# Successive mutations in a minibinder against ribosomal protein L7Ae

The target is the 50S ribosomal protein L7Ae from Oscillospiraceae.

Target sequence: MMSYSKCAVKIMDKVYKALGLAKRAGKVKSGEKNCKDAIISGMAYLVILAEDISKNTHKNITDSCKYYNVEYVTFGNMLNLGHAIGNDFNACVAVCDEGLAGLVKKNLLQI

Starting binder sequence: DSNSSIKEILEILIEILQKIQTILQNAADDANERLQELKEAGDGEAADLIRAIIDILPALFKANQAIIKILEEEAEKQ

Co-folded model of the target and the binder:
């Protein structure tokens, strides 16, 4: 729960900032359709799914990640995930660069 | 009416609301892309309309989530 720990909030901010960096580098696909396309085409190195998405969307994306051997994590919420990449809210984001995916993962591991 | 029957009804309602959640998520995705297209086309009037729609989607999504949570908690009591 973000409201209970200032340290956890700072770590979550670093993940969102890394996603923002990936977006500015042109290495992000957002939204269920675009993420699935990136997974299938081999462009996605890491998929981030918001914790508050529908069960149907979660299953659709994670089944694709499993089939195509794409790493995924569930993190944050739709509002914050969208804001991190310049949108109002998004269910999922695909990071399409190996180095930038590594940066995002590095910050996720500190949680 | 049995607790088992009430639980089944609640679970059906939760499934319906999960579908609505997906619809709201897809609407946000479409609106975000449409807003981008309208901005690039210079259609400020249409972009303002889409932005107004986008501005209400988070509130609808959050309300739908709250209802799902209430129903899930009630189903667990059954």
């Amino acid at each position: 729960m973000m409201s209970y720990s200032k340290c956890a909030v700072k770590i979550m901010d670093k993940v969102y900032k890394a996603l923002g960096l990936a977006k500015r580098a042109g290495k992000v696909k957002s939204g269920e359709k675009n993420c699935k396309d990136a997974i299938i085409s081999g462009m996605a190195y890491l998929v981030i799914l918001a914790e508050d998405i529908s069960k149907n969307t979660h299953k659709n994306i994670t089944d694709s990640c499993k089939y195509y051997n794409v790493e995924y994590v569930t993190f944050g919420n739709m509002l914050n995930l969208g804001h991190a990449i310049g949108n109002d809210f998004n269910a999922c984001v695909a990071v399409c660069d190996e180095g930038l995916a590594g940066l995002v993962k590095k910050n996720l591991l500190q949680i | 009416d049995s607790n088992s029957s009430i639980k089944e009804i609640l679970e059906i309602l939760i499934e319906i609301l999960q579908k609505i959640q997906t619809i709201l998520q897809n609407a946000a995705d479409d609106a975000n892309e449409r807003l981008q297209e309208l901005k690039e086309a210079g259609d400020g009037e249409a972009a303002d309309l889409i932005r107004a729609i986008i501005d209400i989607l988070p509130a609808l999504f959050k309300a739908n989530q709250a209802i799902i949570k209430i129903l899930e908690e009630e189903a667990e009591k059954q």

All structures and outcomes described here come from computation and remain untested by experiment.

## 1. S2P and P58Y

Together, these binder mutations leave predicted affinity about the same, so the starting design remains the incumbent, the best design so far. Ser2 has no lasting target contact, while Pro58, in the second helix, rests against the target's Phe89. The variant cannot be placed reliably, leaving its contacts unknown.

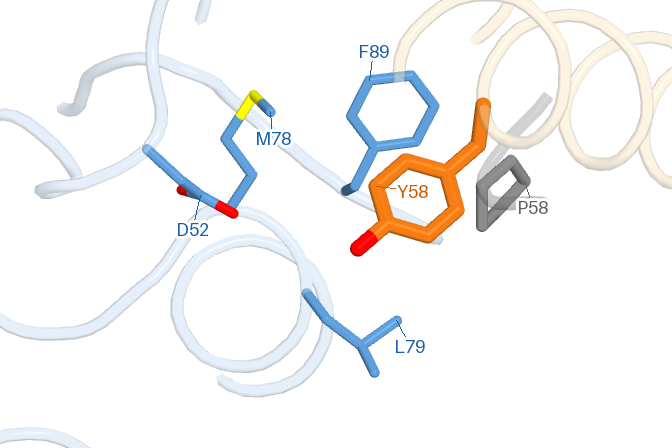
P58Y near target Asp52, Met78, Leu79 and Phe89, with the old side chain gray, the new one orange and target residues blue. Only one of the repeated predictions is pictured each time, with dashes for its possible hydrogen bonds; the text counts only contacts that most of the models share.

## 2. Q18D

With Q18D, predicted affinity is much higher, and the variant becomes the incumbent. Gln18, in the first helix, hydrogen-bonds to the backbone of target Lys55. Aspartate keeps that bond, adds one to the Asn56 backbone and nestles against Ser54 and Lys55, while binder Glu72 gains a salt bridge to Lys55. These target residues lie where a helix begins, and its exposed backbone NH groups probably suit a short, negatively charged acceptor.

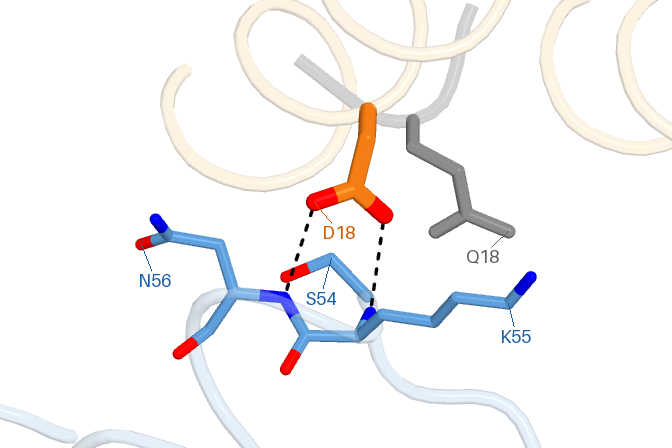
Q18D beside target Ser54, Lys55 and Asn56.

## 3. D18L

D18L is expected to reduce affinity sharply and is discarded. No dependable pose emerges. Leucine resembles aspartate in shape but cannot accept hydrogen bonds, so it presumably forfeits those to the target's Lys55 and Asn56 backbone.

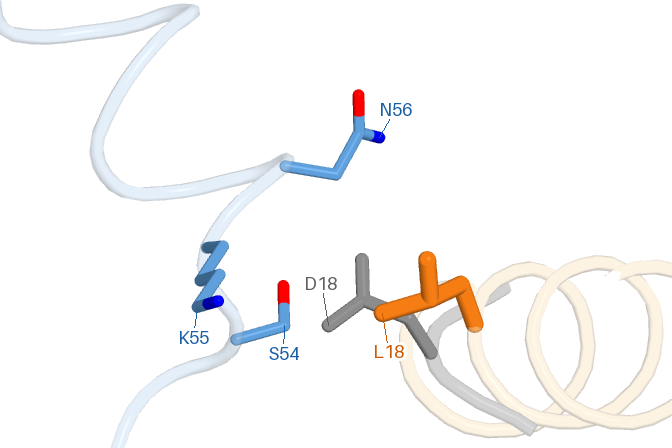
D18L beside target Ser54, Lys55 and Asn56.

## 4. I54S

The second-helix mutation I54S is predicted to be harmless but brings no gain, and the incumbent stands. Ile54 leans on target Asp88, whereas serine hydrogen-bonds to it. Binder Phe61 also loses contact with target Phe89, so the new bond may merely offset lost packing.

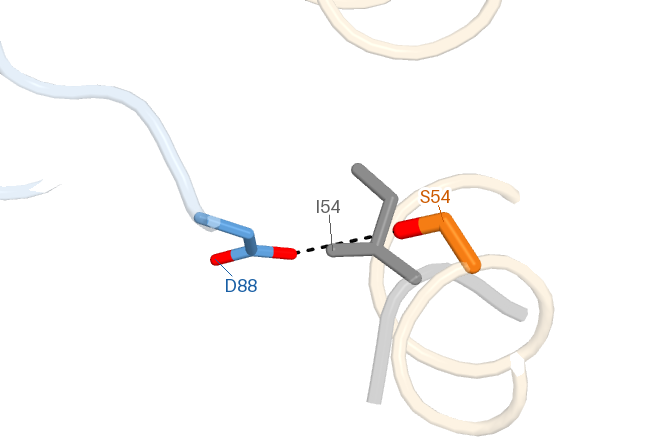
I54S beside target Asp88.

## 5. R51T

Predicted affinity hardly moves with R51T, which is not kept. Arg51, in the second helix, forms a salt bridge with target Asp88, and threonine makes no persistent contact. The bridge seems dispensable, as ion pairs exposed to water often are.

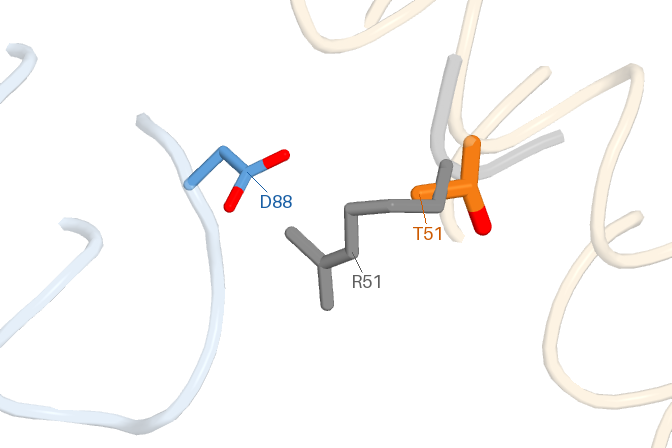
R51T near target Asp88.

## 6. D18H, T22N, Q25N and D55Y

This combination is predicted to be very harmful and is dropped. In the incumbent, Asp18, Thr22 and Gln25 form hydrogen bonds along the target's Ser54–Thr57 stretch, and Asp55 sits near the like-charged target Asp88. The variant's placement is uncertain. Disruption of the hydrogen bonds is plausible, but no individual mutation can be blamed.

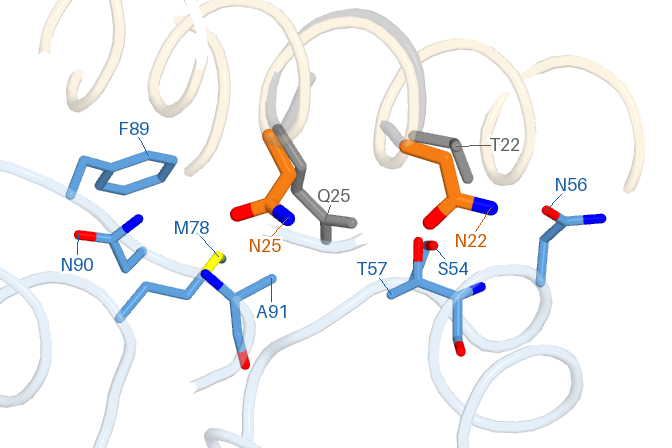
Q25N and T22N laid onto the earlier design's pose, with target residues including Ser54, Asn56, Thr57 and Met78.

## 7. N32T and F61M

Predicted affinity is far lower for this pair, and the incumbent stays. Asn32, in the first helix, touches target Asn87 and hydrogen-bonds to the Phe89 backbone, while Phe61, in the second, lies against target Met78 and Phe89. Threonine may be too short, or methionine a poor substitute for a ring; without a reliable pose, neither explanation can be checked.

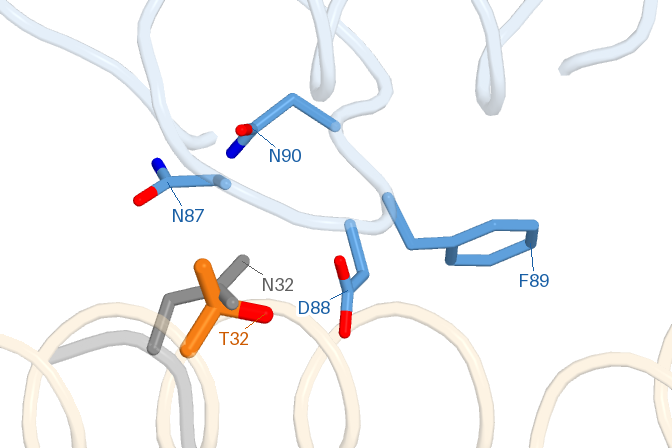
N32T laid onto the earlier design's pose, beside target Asn87, Asp88, Phe89 and Asn90.

## 8. A28W

A28W is expected to reduce affinity and is set aside. Ala28, in the first helix, touches target Phe89. Tryptophan also reaches Asp88 and bonds to the Phe89 backbone, but binder Asp29 loses its bond to Asn90, and binder Asn32 loses its hold on Asn87 and Phe89. The bulky ring appears to crowd out its neighbors.

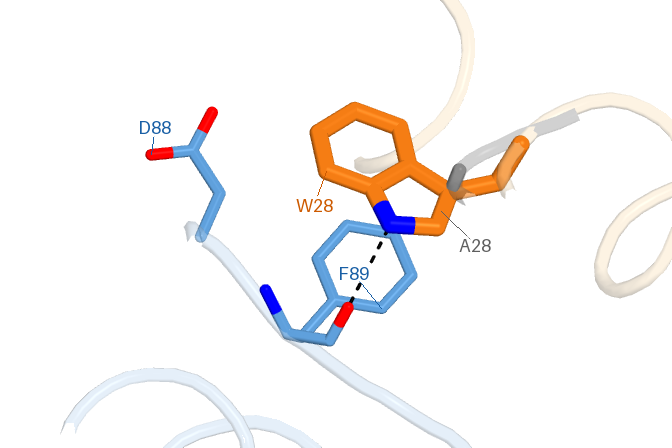
A28W beside target Asp88 and Phe89.

## 9. D18N and E72A

These mutations are predicted to be strongly harmful and are not retained. Both remove a negative charge beside target Lys55, where Asp18 bonds to the backbone and Glu72 forms a salt bridge. The model finds no convincing pose. Since asparagine nearly matches aspartate in shape, charge probably matters here, although the mutations' effects cannot be separated.

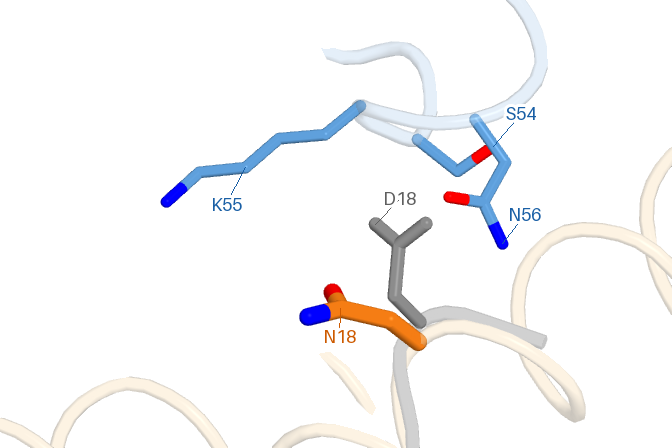
D18N beside target Ser54, Lys55 and Asn56.

## 10. Q25E and P58L

The pair is expected to enhance affinity and forms the new incumbent. Like glutamine, Glu25 fits against target Ile53, Met78 and Ala91 and hydrogen-bonds to Ser54 and Thr57, and it now packs with Ser54 too. Leu58 takes over proline's contact with target Phe89. A charged acceptor may strengthen the bonds, and leucine may steady the second helix, but neither is tested alone.

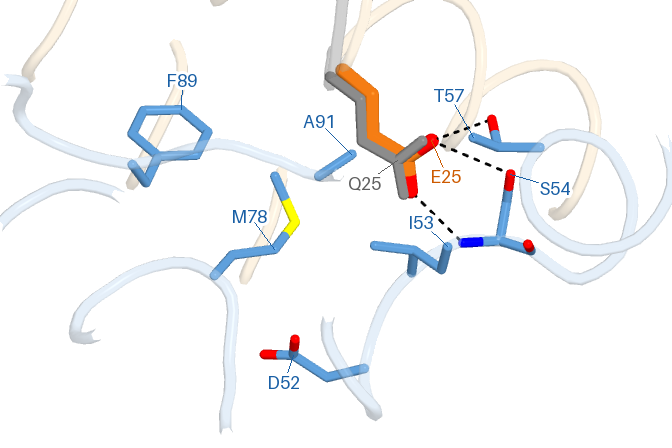
Q25E among target residues including Ile53, Ser54, Thr57, Met78 and Ala91.

## 11. D18T, D29R, N32T and Q65S

Predicted affinity is much lower with these mutations, so none is kept. Besides altering Asp18 and Asn32, they replace Asp29, which bonds to the target's Glu32 backbone and Asn90, and Gln65, which bonds to its Asp52 backbone. With so many polar contacts at risk and no trustworthy pose, the cause remains unresolved.

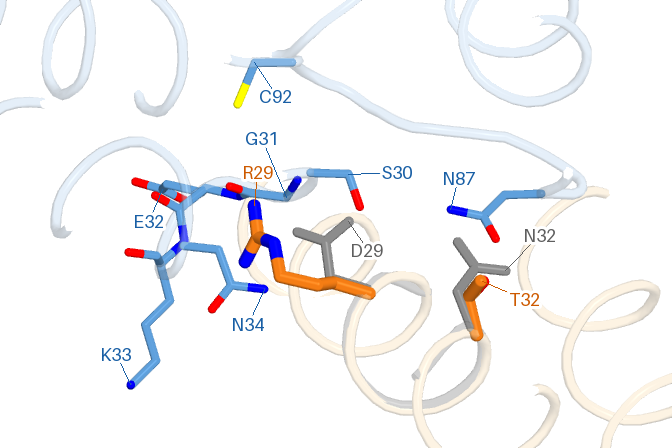
D29R and N32T laid onto the earlier design's pose, with target residues including Gly31, Glu32, Asn34 and Asn87.

## 12. T22V

On its own, T22V is predicted to be very harmful, and Thr22 stays. Threonine hydrogen-bonds to target Ser54 and rests against Asn56. Valine, similar in size but lacking the hydroxyl, only grazes this area. Binder Asp18 also loses its packing with Ser54 and Lys55, despite a new bond elsewhere from binder Gln36 to the Gly86 backbone. The hydroxyl probably helps seat this part of the first helix.

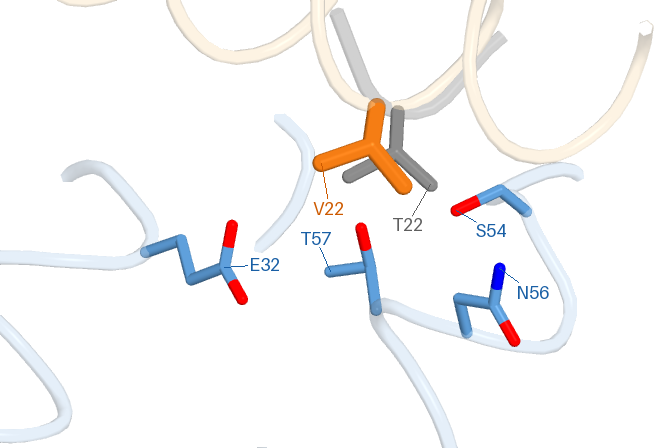
T22V near target Glu32, Ser54, Asn56 and Thr57.

## 13. L13A, L24I, I54L and F61H

This set is predicted to be helpful and is carried forward whole. Positions 13 and 24 make no sustained target contact before or after. Leu54 preserves contact with target Asp88 and Phe89, and His61 with Met78. Binder Asn32 gains a bond to the Asp88 backbone, and binder Gln36 gains bonds to Gly86 and Asn87, while Glu25 loses Met78 and Gln65 loses Asp52. A closer fit along the target's Gly86–Phe89 loop may explain the gain, which cannot be assigned to any one mutation.

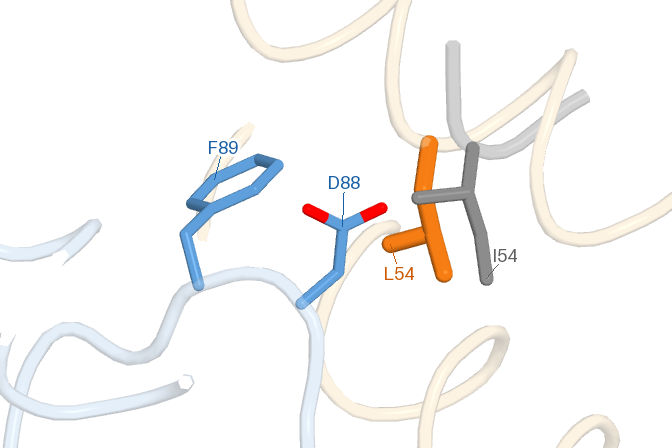
I54L beside target Asp88 and Phe89.

## 14. Q21N

Predicted affinity is higher with Q21N, which joins the incumbent. Gln21, in the first helix, presses against target Ser54, whereas the shorter asparagine only brushes it. Meanwhile, binder Asn26 gains a hydrogen bond to target Glu32, and binder Gln65 bonds to the backbone of Asp52 and Ile53. The benefit seems indirect, perhaps because the smaller side chain lets both helices settle.

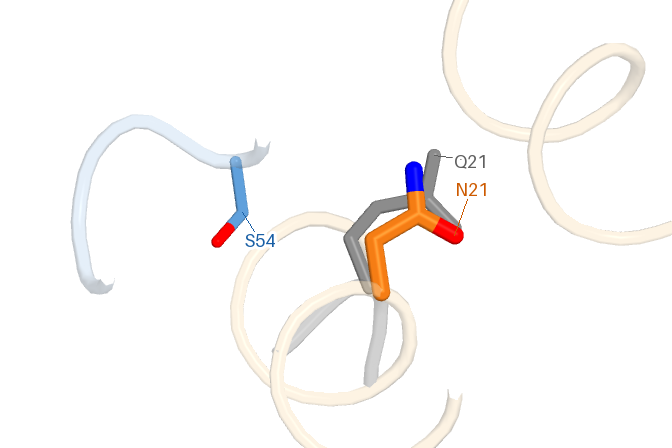
Q21N beside target Ser54.

## 15. E25Q, L57N, L58V and E72R

Together, these mutations are expected to reduce affinity, and the incumbent is unchanged. Gln25 keeps its bonds to target Ser54 and Thr57, and Val58 still meets Phe89. However, Asn57 gives up leucine's contact with Phe89, and positively charged Arg72 cannot continue the salt bridge to Lys55. Binder Thr22, Asn26 and Asp29 lose bonds to Asn56, Glu32 and Asn90, respectively. These losses apparently outweigh new contacts from binder Arg51 to Asp88 and His61 to Phe89.

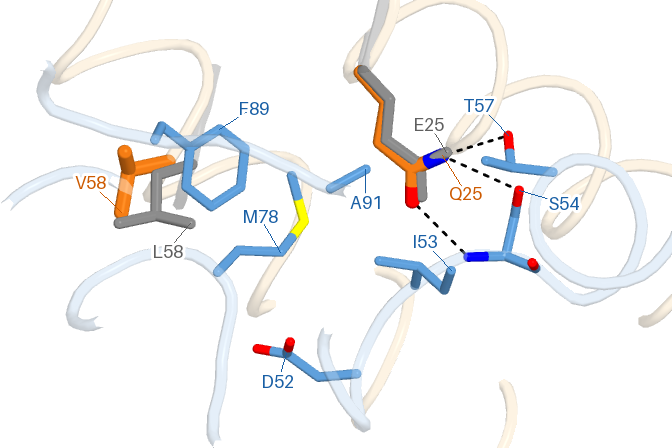
E25Q and L58V among target residues including Ser54, Thr57, Met78 and Phe89.

## 16. A28G

A28G is predicted to be harmless, with no advantage, and is not adopted. Without alanine's methyl group, the position scarcely reaches target Phe89, and binder Asn26 loses its bond to Glu32. Given the tryptophan result, leaving room here seems more important than filling it.

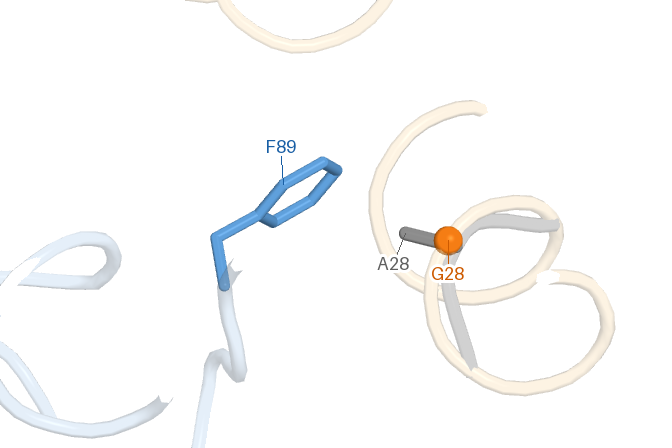
A28G near target Phe89.

## What the target asks of a binder

The best design is the round 14 incumbent, carrying L13A, Q18D, Q21N, L24I, Q25E, I54L, P58L and F61H. Its interface is modelled with confidence, and its predicted affinity is far higher than at the start.

Final binder sequence: DSNSSIKEILEIAIEILDKINTIIENAADDANERLQELKEAGDGEAADLIRAILDILLALHKANQAIIKILEEEAEKQ

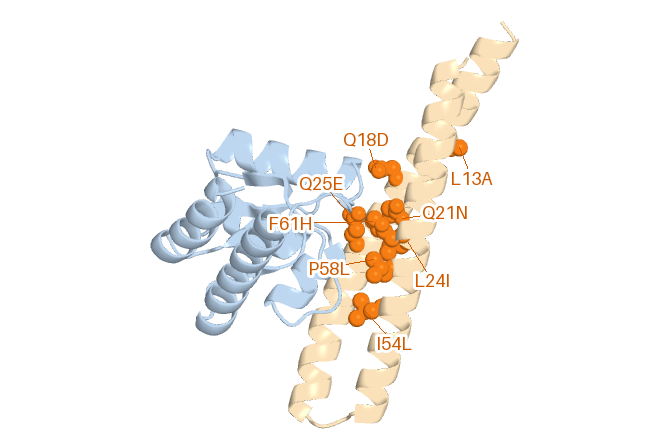
The final complex, with the target pale blue, the binder pale orange and side chains that differ from the start as orange spheres.

The predictions favor a polar, acidic face against the target's Ser54–Thr57 stretch. The clearest evidence supports aspartate at binder position 18 and the hydroxyl of Thr22. Glu25 and the Glu72 salt bridge complete this patch, although their support comes from combined mutations.

Around target Phe89, the favored design places leucines at binder positions 54, 57 and 58 and a small residue at 28. Binder Asp29, Asn32 and Gln36 supply hydrogen bonds to the surrounding loop, His61 meets target Met78, and Gln65 bonds to the Asp52–Ile53 backbone. Asparagine is preferred over glutamine at 21, while positions 51 and 54 tolerate small polar residues.

The predictions argue against nonpolar replacements at 18 or 22, bulk at 28 and, more tentatively, removing negative charge near target Lys55.